Designing an antibody Fv against a family I36 peptidase inhibitor

An aspartate in a loop of the family I36 peptidase inhibitor from Pilimelia terevasa sits ringed by side chains from both chains of the starting antibody. Around it lie more acidic residues and a pair of tyrosines, on a site built mostly of loops. Every structure and binding outcome here comes from prediction, and nothing has been measured.

The target sequence is: MSVRRPLSTLVAVTTAATGLAFAIAAPATANAPSSHSPATAKAAGSIHVYPLTGFNGPGAWLQGNVNQCTYVGDDWNDKVRSARLEREGQVELWENYNCTGYSITVDRTGYNSIGTWVSAFRPR

The starting Fv is: VH: QVQLVQSGPEVKKPGTSMKISCKASGFTFTDYYIQWVRQARGQRLEWIGWINADSGNTNYAQKFQERVTITRDMSTSTAYMELSSLRSEDTAVYYCAANQKNTPGFLYWGQGTLVTVSS VL: DIQMTQSPSSLSASVGDRVTITCRASQSISSLLNWYQQKPGRAPKLLIYAVSSLQSGVPSRFSGSGSGTDFTLTISSLQPEDFATYYCQQVKGNPRTFGQGTKLEIK

This is the structural model for those sequences.
């Protein structure tokens, strides 16, 4: 476990009230287009999960391999209440450990409200 | 080779506390959860709680929530479980176990620590 | 709490027999079901995790199946070393709960 997550730049996340969330394509302080390090917090196969709806609470990055079904771990089983990508791509969230049953597919728009059923994910 | 080595047996009086250590070797400690499970004589296994060895986050069974504290020391790859306000029904063998973050099975188990609570 | 009920509670069998042990959860557990073997005075040993995934080093005569609330451990041809107590465990909910065990004895 030598992958060091850079400290997240979660500043792009606004506290969105349900239904008022909007993508901010703002040229924030990182207006310099290439000064951000999106790979450091958002490696391929990762998804940003949150324990509260609306992308709130102490989130975490779950890391998997593309096209591989992966358990979310004991911390996150049945605890994901919102999720999104901070990069282009898609990650499926699944009800069952083996990526069967009910699912949703998460991208940069994300889901700001998810029931307490997620046990596995599969990056695409 | 992977091992979980627990501290030795304890005899305690009711109302006191006990603390068991679980030293891990042979694997990257921070890739695992450490689980705590007990078994009274002739009874089924009973889960107590876990700690995420990387973050230090814990999760406890409600039954133990007010009496248990699970901790870890990353520098020594050791987890600890402390149970306070001991009663005779806490007499059991206490196990630590480990599972990787991406698999739910408790693969590695300590040898067990007998804790006897009697007056 | 999610209750785990095993059947039978005990079973006598001979070397070479095919044995099945069942485990029923009081609610769906998202395929988060493990099987363990325990011999007297020893820690449990993981046999199968997530319903049907055979742990490395466990003989192929052990298999698991099931979904939803109903799960089965099968030993296709008993060996002398298989006489032990077997536990199922769910790890979906808090607390993680174990079945009451099935003691498998030599006939």
């Amino acid at each position: 476990m030598s992958v060091r997550r850079p400290l997240s730049t979660l500043v792009a996340v606004t506290t969105a009230a349900t239904g008022l969330a909007f993508a901010i394509a703002a040229p924030a302080t990182a207006n310099a287009p290439s000064s951000h390090s999106p790979a450091t917090a958002k490696a391929a196969g990762s998804i940003h999960v949150y324990p509260l709806t609306g992308f709130n609470g102490p989130g975490a990055w779950l890391q998997g391999n593309v096209n591989q079904c992966t358990y979310v771990g004991d911390d996150w089983n049945d605890k994901v209440r919102s999720a999104r990508l901070e990069r282009e791509g898609q990650v499926e969230l699944w009800e069952n450990y083996n990526c069967t049953g009910y699912s949703i597919t998460v991208d940069r728009t994300g889901y700001n409200s998810i029931g307490t059923w997620v046990s596995a994910f599969r990056p695409r | 080779q992977v091992q979980l080595v627990q501290s030795g047996p304890e005899v305690k009086k009711p109302g006191t506390s006990m603390k068991i250590s679980c030293k891990a070797s042979g694997f990257t400690f921070t890739d695992y959860y450490i689980q705590w499970v007990r078994q009274a004589r002739g009874q089924r296994l009973e889960w107590i709680g876990w700690i995420n060895a990387d973050s230090g986050n814990t999760n406890y069974a409600q039954k133990f929530q007010e009496r248990v504290t699970i901790t870890r020391d990353m520098s020594t790859s050791t987890a600890y479980m402390e149970l306070s306000s001991l009663r005779s029904e806490d007499t059991a063998v206490y196990y630590c176990a480990a599972n990787q973050k991406n698999t739910p099975g408790f693969l590695y188990w300590g040898q067990g620590t007998l804790v006897t609570v009697s007056s | 709490d999610i209750q785990m009920t095993q059947s039978p509670s005990s079973l006598s069998a001979s070397v070479g027999d095919r044995v099945t042990i069942t485990c029923r959860a009081s609610q769906s557990i998202s395929s988060l079901l493990n099987w363990y073997q325990q011999k007297p005075g020893r820690a449990p040993k993981l046999l199968i995790y997530a319903v049907s995934s055979l742990q490395s080093g466990v003989p192929s005569r052990f298999s698991g199946s099931g979904s939803g609330t109903d799960f089965t451990l099968t030993i296709s041809s008993l060996q002398p070393e298989d006489f032990a107590t077997y536990y199922c465990q769910q790890v979906k909910g808090n607390p993680r709960t174990f079945g009451q065990g099935t003691k498998l004895e030599i006939k």

Numbering runs sequentially along each chain, without an antibody scheme. The aspartate is target D74, met by heavy-chain Y33, Q35, W50 and N99 and light-chain R96. The light chain also reaches target Y71, N77, D78 and Y97. Each candidate is made from the working design, the best so far, and compared with it.

Candidate 1 changes N to D at heavy-chain position 99 and Y to V at light-chain position 49. The asparagine, in CDR-H3, hydrogen bonds to target D74, while the framework tyrosine grazes target Y97. The predicted effect is strongly negative, and the complex can no longer be modelled with confidence. A carboxylate facing D74 would probably be repelled, although the valine may share the blame. The starting Fv remains the working design.

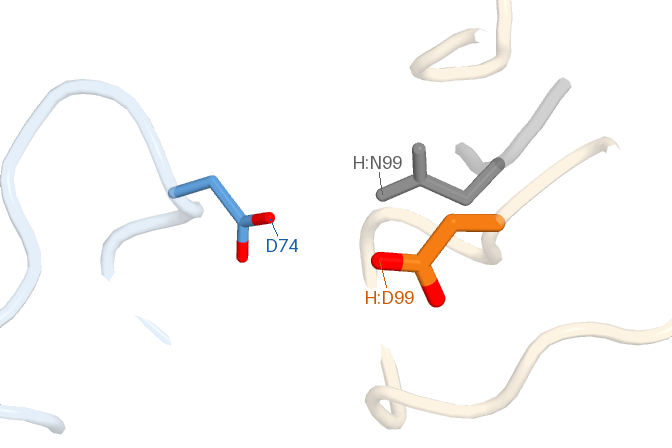
Heavy-chain N to D at position 99 beside target D74, with the old side chain gray, the new one orange and the target blue. Each close-up shows one of several predicted models, with close polar atoms joined by dashes; the discussion ignores those that don't recur across predictions.

Candidate 2 substitutes Y to L at heavy-chain position 33. This CDR-H1 tyrosine lies against target D74 and D75 and hydrogen bonds to their backbone. Leucine is predicted to impair binding severely, leaves no dependable pose, and is dropped. A shorter, branched side chain presumably cannot cover the loop as a flat ring does.

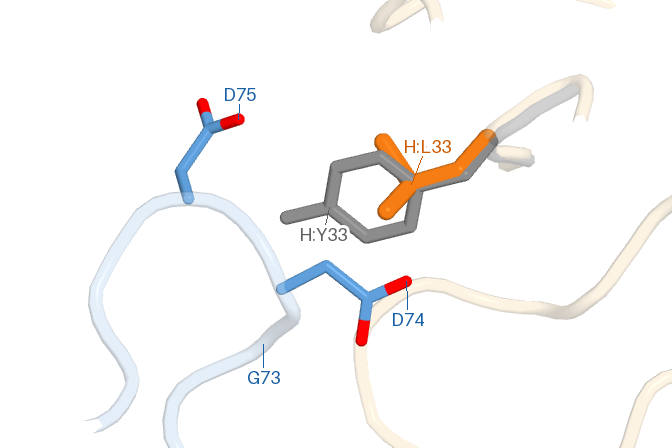
Heavy-chain Y to L at position 33, overlaid on the earlier pose with target G73, D74 and D75.

Candidate 3 pairs K to Y at heavy-chain position 101 with K to R at light-chain position 92. The first lysine skims target Y71 and G73. The second, in CDR-L3, forms a salt bridge with target D78 and a backbone hydrogen bond to target N77. By the score the candidate is essentially unchanged, so neither substitution is kept. In a shifted pose, the new tyrosine meets target S34 and light-chain Y49 settles against target Y97. The arginine keeps the lysine's interactions and also rests against D78. Additional contact evidently need not bring a predicted gain.

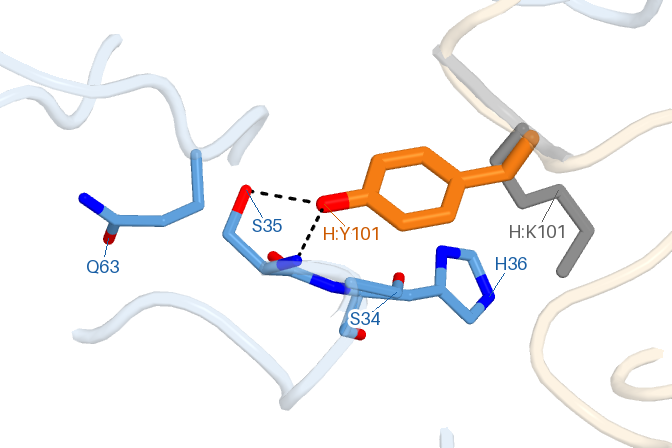
Heavy-chain K to Y at position 101 near target S34, S35, H36 and Q63, with the old binder overlaid on the new pose.

Candidate 4 makes S to V at light-chain position 31, where the CDR-L1 serine only brushes target N96, Y97 and N98. It is inferior by the score and is set aside, its placement uncertain. Such faint contacts explain little, though a branched, nonpolar side chain may sit poorly beside the asparagines.

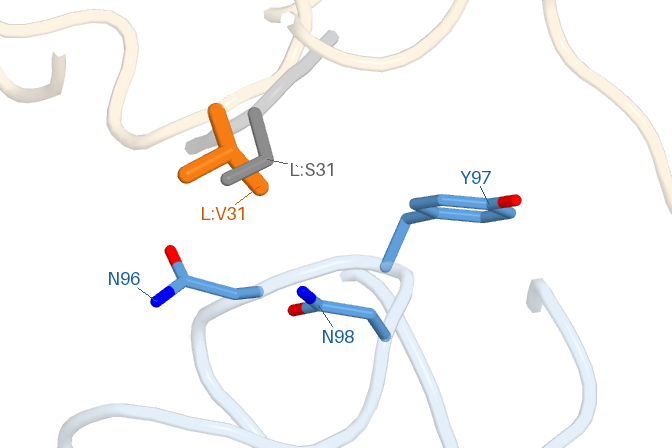
Light-chain S to V at position 31 with target N96, Y97 and N98.

Candidate 5 changes R to L at light-chain position 96, whose CDR-L3 arginine forms a salt bridge with target D74. The predicted effect is negative, and the arginine stays. There is no trustworthy pose to inspect, but leucine would likely leave an enclosed carboxylate without its countercharge.

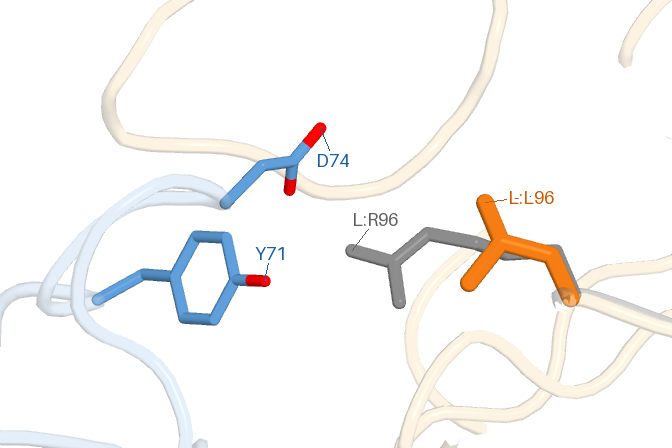
Light-chain R to L at position 96, overlaid on the earlier pose with target Y71 and D74.

Candidate 6 combines Y to L at light-chain position 49 with A to W at light-chain position 50. The tyrosine touches target Y97 lightly, and the CDR-L2 alanine sits directly against it. Together they are predicted to impair binding, and both are discarded. The docking becomes unreliable. Tryptophan may be too bulky for a space that a methyl group fills, but its effect cannot be separated from the leucine's.

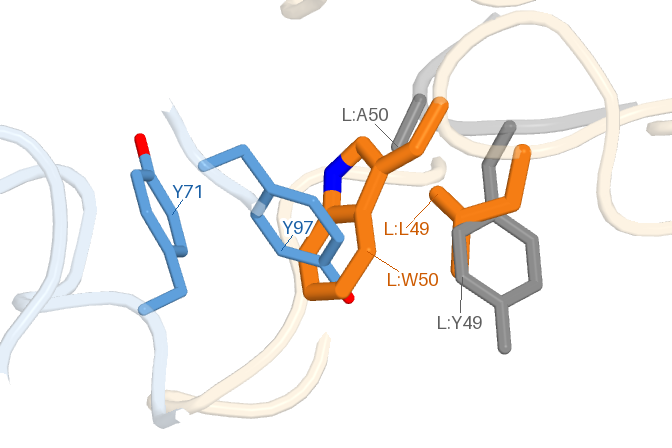
Light-chain A to W at position 50 and Y to L at position 49, overlaid on the earlier pose with target Y71 and Y97.

Candidate 7 substitutes S to N at light-chain position 30 in CDR-L1, where the serine makes a backbone-to-backbone hydrogen bond with target Y97. This is superior by the score and becomes the working design. The pose shifts, but that bond survives. The asparagine also lies against target E95 and hydrogen bonds to target S119 and to the backbone of target E95 and W117. Its longer reach and an amide that both donates and accepts probably let it engage polar groups that serine misses.

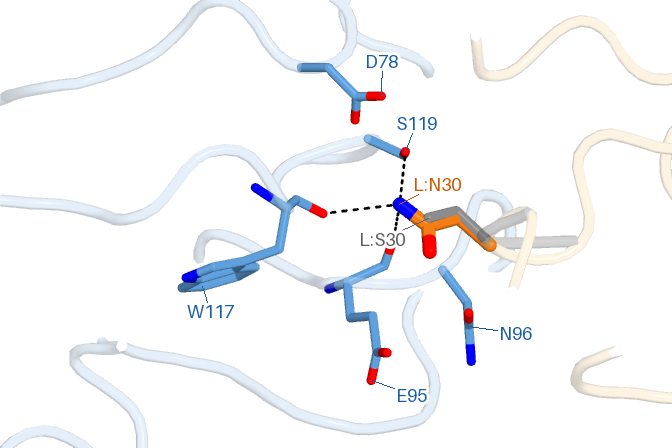
Light-chain S to N at position 30 among target D78, E95, N96, W117 and S119, with the old binder overlaid on the new pose.

Candidate 8 brings W to H at heavy-chain position 50 together with A to I at light-chain position 50. The CDR-H2 tryptophan covers target D74 and D75, and the alanine abuts target Y97. A large negative effect is predicted, with no credible pose, and the pair is rejected. Histidine may offer too little surface to the acidic loop, isoleucine may crowd Y97, or both.

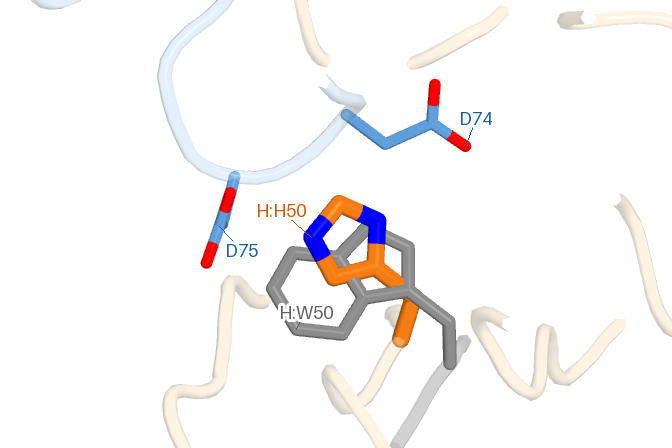
Heavy-chain W to H at position 50 with target D74 and D75.

Candidate 9 makes Y to P at heavy-chain position 33. In the working design, the tyrosine has its earlier contacts with target D74 and D75, plus a further hydrogen bond to D75. Proline is far inferior by the score and is not retained. The model cannot place the Fv securely, plausibly because proline removes the aromatic face and also constrains the CDR-H1 backbone.

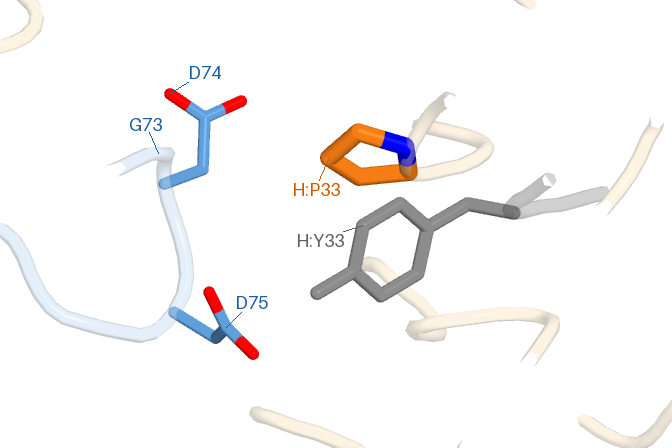
Heavy-chain Y to P at position 33 with target G73, D74 and D75.

Candidate 10 changes N to I at heavy-chain position 52 and R to Y at light-chain position 96. The CDR-H2 asparagine hydrogen bonds to target D75, and the arginine pairs with target D74. The combination is predicted to impair binding greatly and is left behind. Its pose is doubtful, but stripping polar partners from both aspartates is a likely cause. Only the arginine has been replaced on its own, so the asparagine's share is unknown.

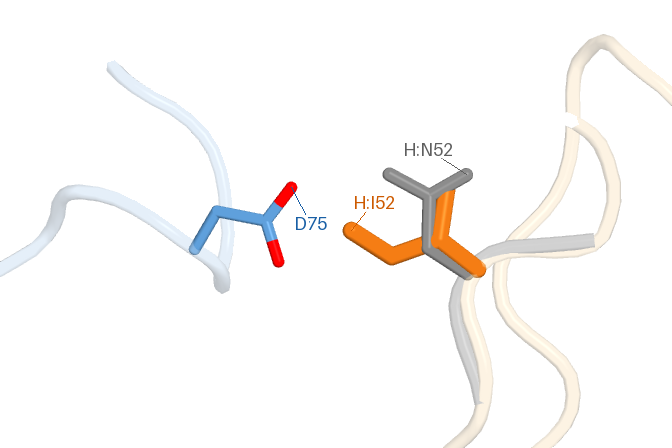
Heavy-chain N to I at position 52, overlaid on the earlier pose with target D75.

Candidate 11 substitutes D to N at heavy-chain position 31, a CDR-H1 residue with no consistent target contact. The predicted effect is neutral, and the aspartate stays. Asparagine finds no lasting partner either, which suggests that removing a negative charge this far out does little, even against an acidic site.

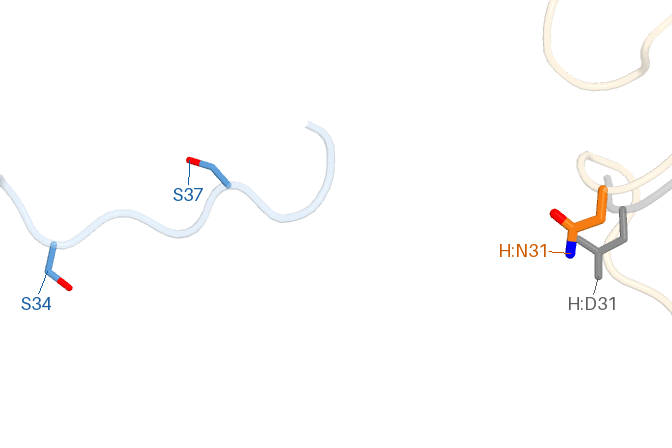
Heavy-chain D to N at position 31 with target S34 and S37.

Candidate 12 makes S to H at light-chain position 31 and K to R at light-chain position 92. The serine grazes target N96 and Y97. The lysine lies along target D78, forms a salt bridge with it, and bonds through its backbone to target N77. The predicted effect is strongly positive, and both substitutions enter the working design. As the pose adjusts, histidine rests against target N98, while arginine holds D78 but gives up the N77 bond. Heavy-chain P104 also loses contact with target Y71. A polar ring may suit the asparagine-rich loop, and a guanidinium may hold the carboxylate well. Neither substitution is tested alone, so the gain belongs to the pair.

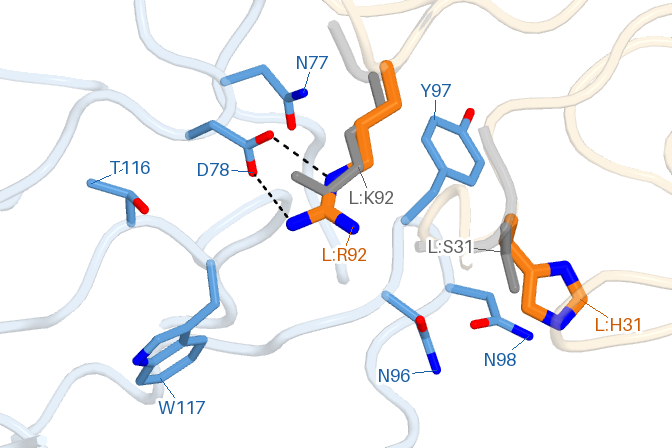
Light-chain K to R at position 92 and S to H at position 31, with target N77, D78, N96, Y97 and N98.

Candidate 13 changes R to L at light-chain position 92, where the arginine lies against target D78 in a salt bridge. By the score it is markedly inferior, and the arginine is kept. Leucine still touches D78 but cannot pair with its charge, and in the shifted pose light-chain N30 loses its bond to the backbone of target W117. Nonpolar contact alone seems a poor substitute here.

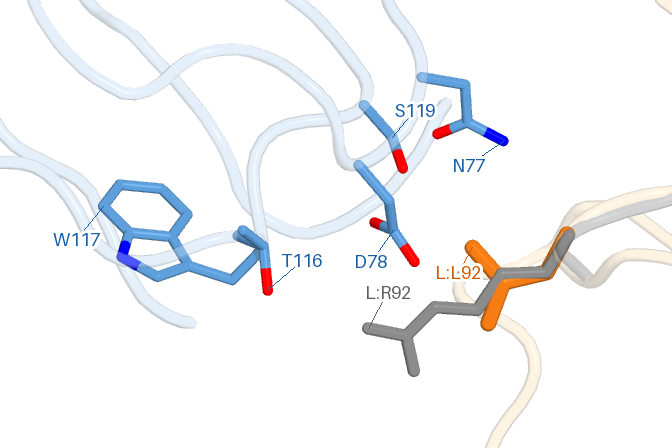
Light-chain R to L at position 92 with target N77, D78, T116, W117 and S119.

Candidate 14 substitutes Y to D at heavy-chain position 33, replacing the ring that lies over target D74 and D75 and hydrogen bonds to them. Aspartate is predicted to impair binding heavily and goes no further. No convincing pose emerges, probably because the ring is gone and a negative charge now faces the acidic pair.

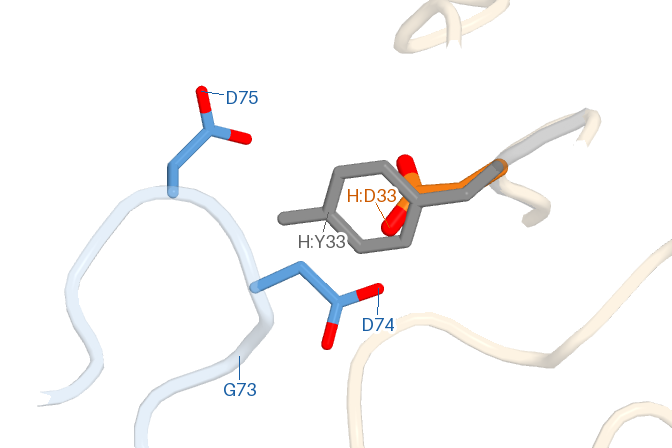
Heavy-chain Y to D at position 33, overlaid on the earlier pose with target G73, D74 and D75.

Candidate 15 makes R to Q at light-chain position 92, again replacing the salt-bridge partner of target D78. The predicted effect is negative, though less so than with leucine, and the working design stands. Glutamine hydrogen bonds to target N77 and D78 and restores the backbone bond to N77. The pose moves, however, and light-chain N30 again lets go of target W117. Neutral hydrogen bonds appear to make up only partly for the charge.

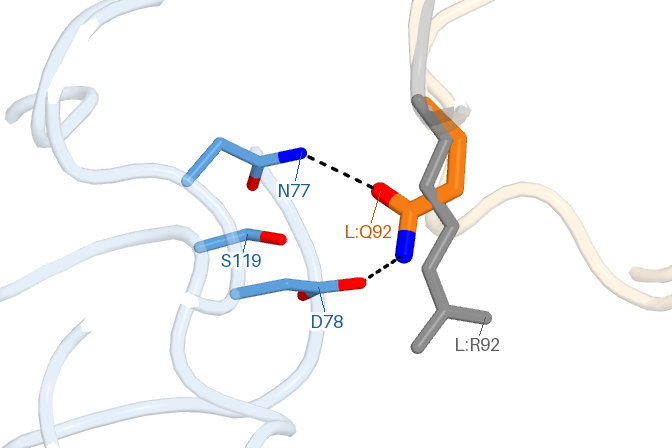
Light-chain R to Q at position 92 near target N77, D78 and S119, with the old binder overlaid on the new pose.

Candidate 16 changes Y to F at both heavy-chain position 33 and light-chain position 49. The first tyrosine covers and hydrogen bonds to target D74 and D75, and the second just reaches target Y97. The candidate is about level by the score and is not adopted. Heavy-chain F33 covers both aspartates without the hydrogen bonds, light-chain F49 still skims Y97, and a shift returns heavy-chain P104 to target Y71. Set beside leucine, proline and aspartate, this suggests that the ring at position 33 matters more than its hydroxyl.

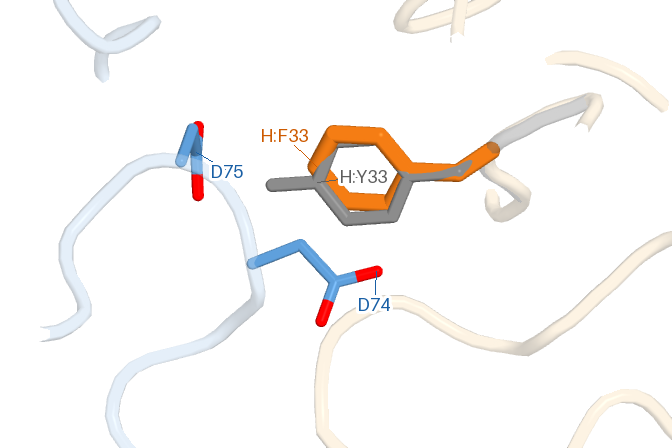
Heavy-chain Y to F at position 33 near target D74 and D75, with the old binder overlaid on the new pose.

Candidate 17 substitutes K to I at heavy-chain position 101, where the CDR-H3 lysine is in marginal contact with target Y71, G73 and D74. Isoleucine is predicted to improve binding and joins the working design. It touches the same residues just as faintly, while the pose shifts and heavy-chain N99 loses its hydrogen bond to D74. The contacts do not account for the gain; perhaps the branched side chain steadies the loop.

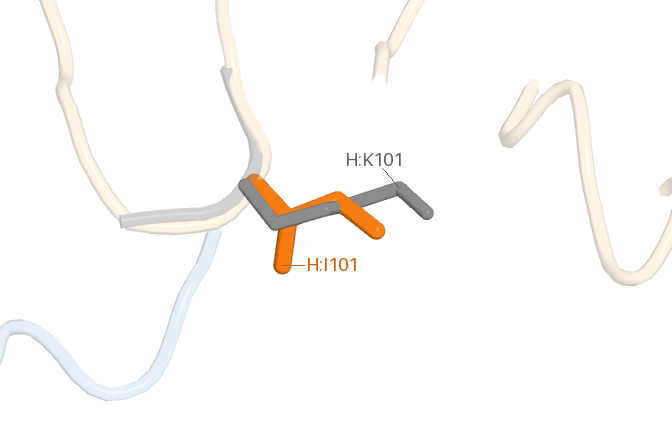
Heavy-chain K to I at position 101, with no target residue near enough to be drawn.

Candidate 17 is the best design overall, far superior to the start by the score and with a confidently modelled interface. It carries light-chain N30, H31 and R92 and heavy-chain I101.

Its sequence is: VH: QVQLVQSGPEVKKPGTSMKISCKASGFTFTDYYIQWVRQARGQRLEWIGWINADSGNTNYAQKFQERVTITRDMSTSTAYMELSSLRSEDTAVYYCAANQINTPGFLYWGQGTLVTVSS VL: DIQMTQSPSSLSASVGDRVTITCRASQSINHLLNWYQQKPGRAPKLLIYAVSSLQSGVPSRFSGSGSGTDFTLTISSLQPEDFATYYCQQVRGNPRTFGQGTKLEIK

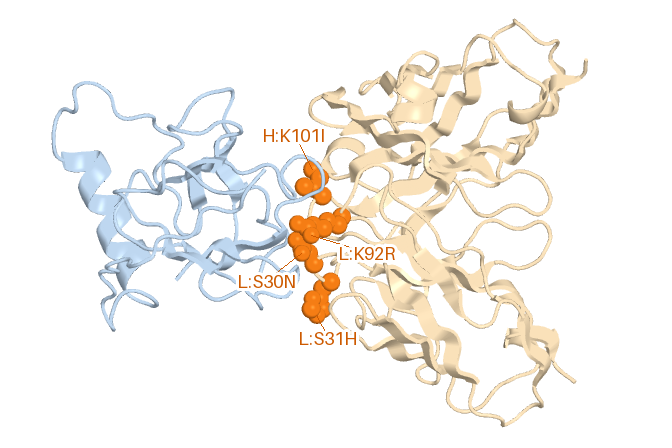
The final complex, with the target pale blue, the binder pale orange and the side chains that differ from the start as orange spheres.

For this target, the predictions favor surrounding D74 and D75 with aromatic faces and polar partners. Heavy-chain position 33 needs an aromatic ring, and light-chain position 96 a positive charge for D74. In the final model, heavy-chain W50 covers both aspartates, while heavy-chain Q35 bonds to D74 and heavy-chain N52 and N57 to D75, although none of these is tested alone. Target D78 likewise favors a cation at light-chain position 92, with arginine ahead of glutamine and far ahead of leucine.

Beside the target's E95 to N98 loop, the predictions favor asparagine at light-chain position 30 and, at least alongside R92, histidine at light-chain position 31. Target Y71 and Y97 are met by light-chain L32 and heavy-chain P104, with the small light-chain A50 against Y97. Isoleucine is preferred to lysine at heavy-chain position 101, for unclear reasons.

The predictions argue against losing either salt bridge, a non-aromatic residue at heavy-chain position 33, and valine at light-chain position 31. On the weaker evidence of paired substitutions, they also discourage an acid at heavy-chain position 99 and extra bulk at light-chain position 50.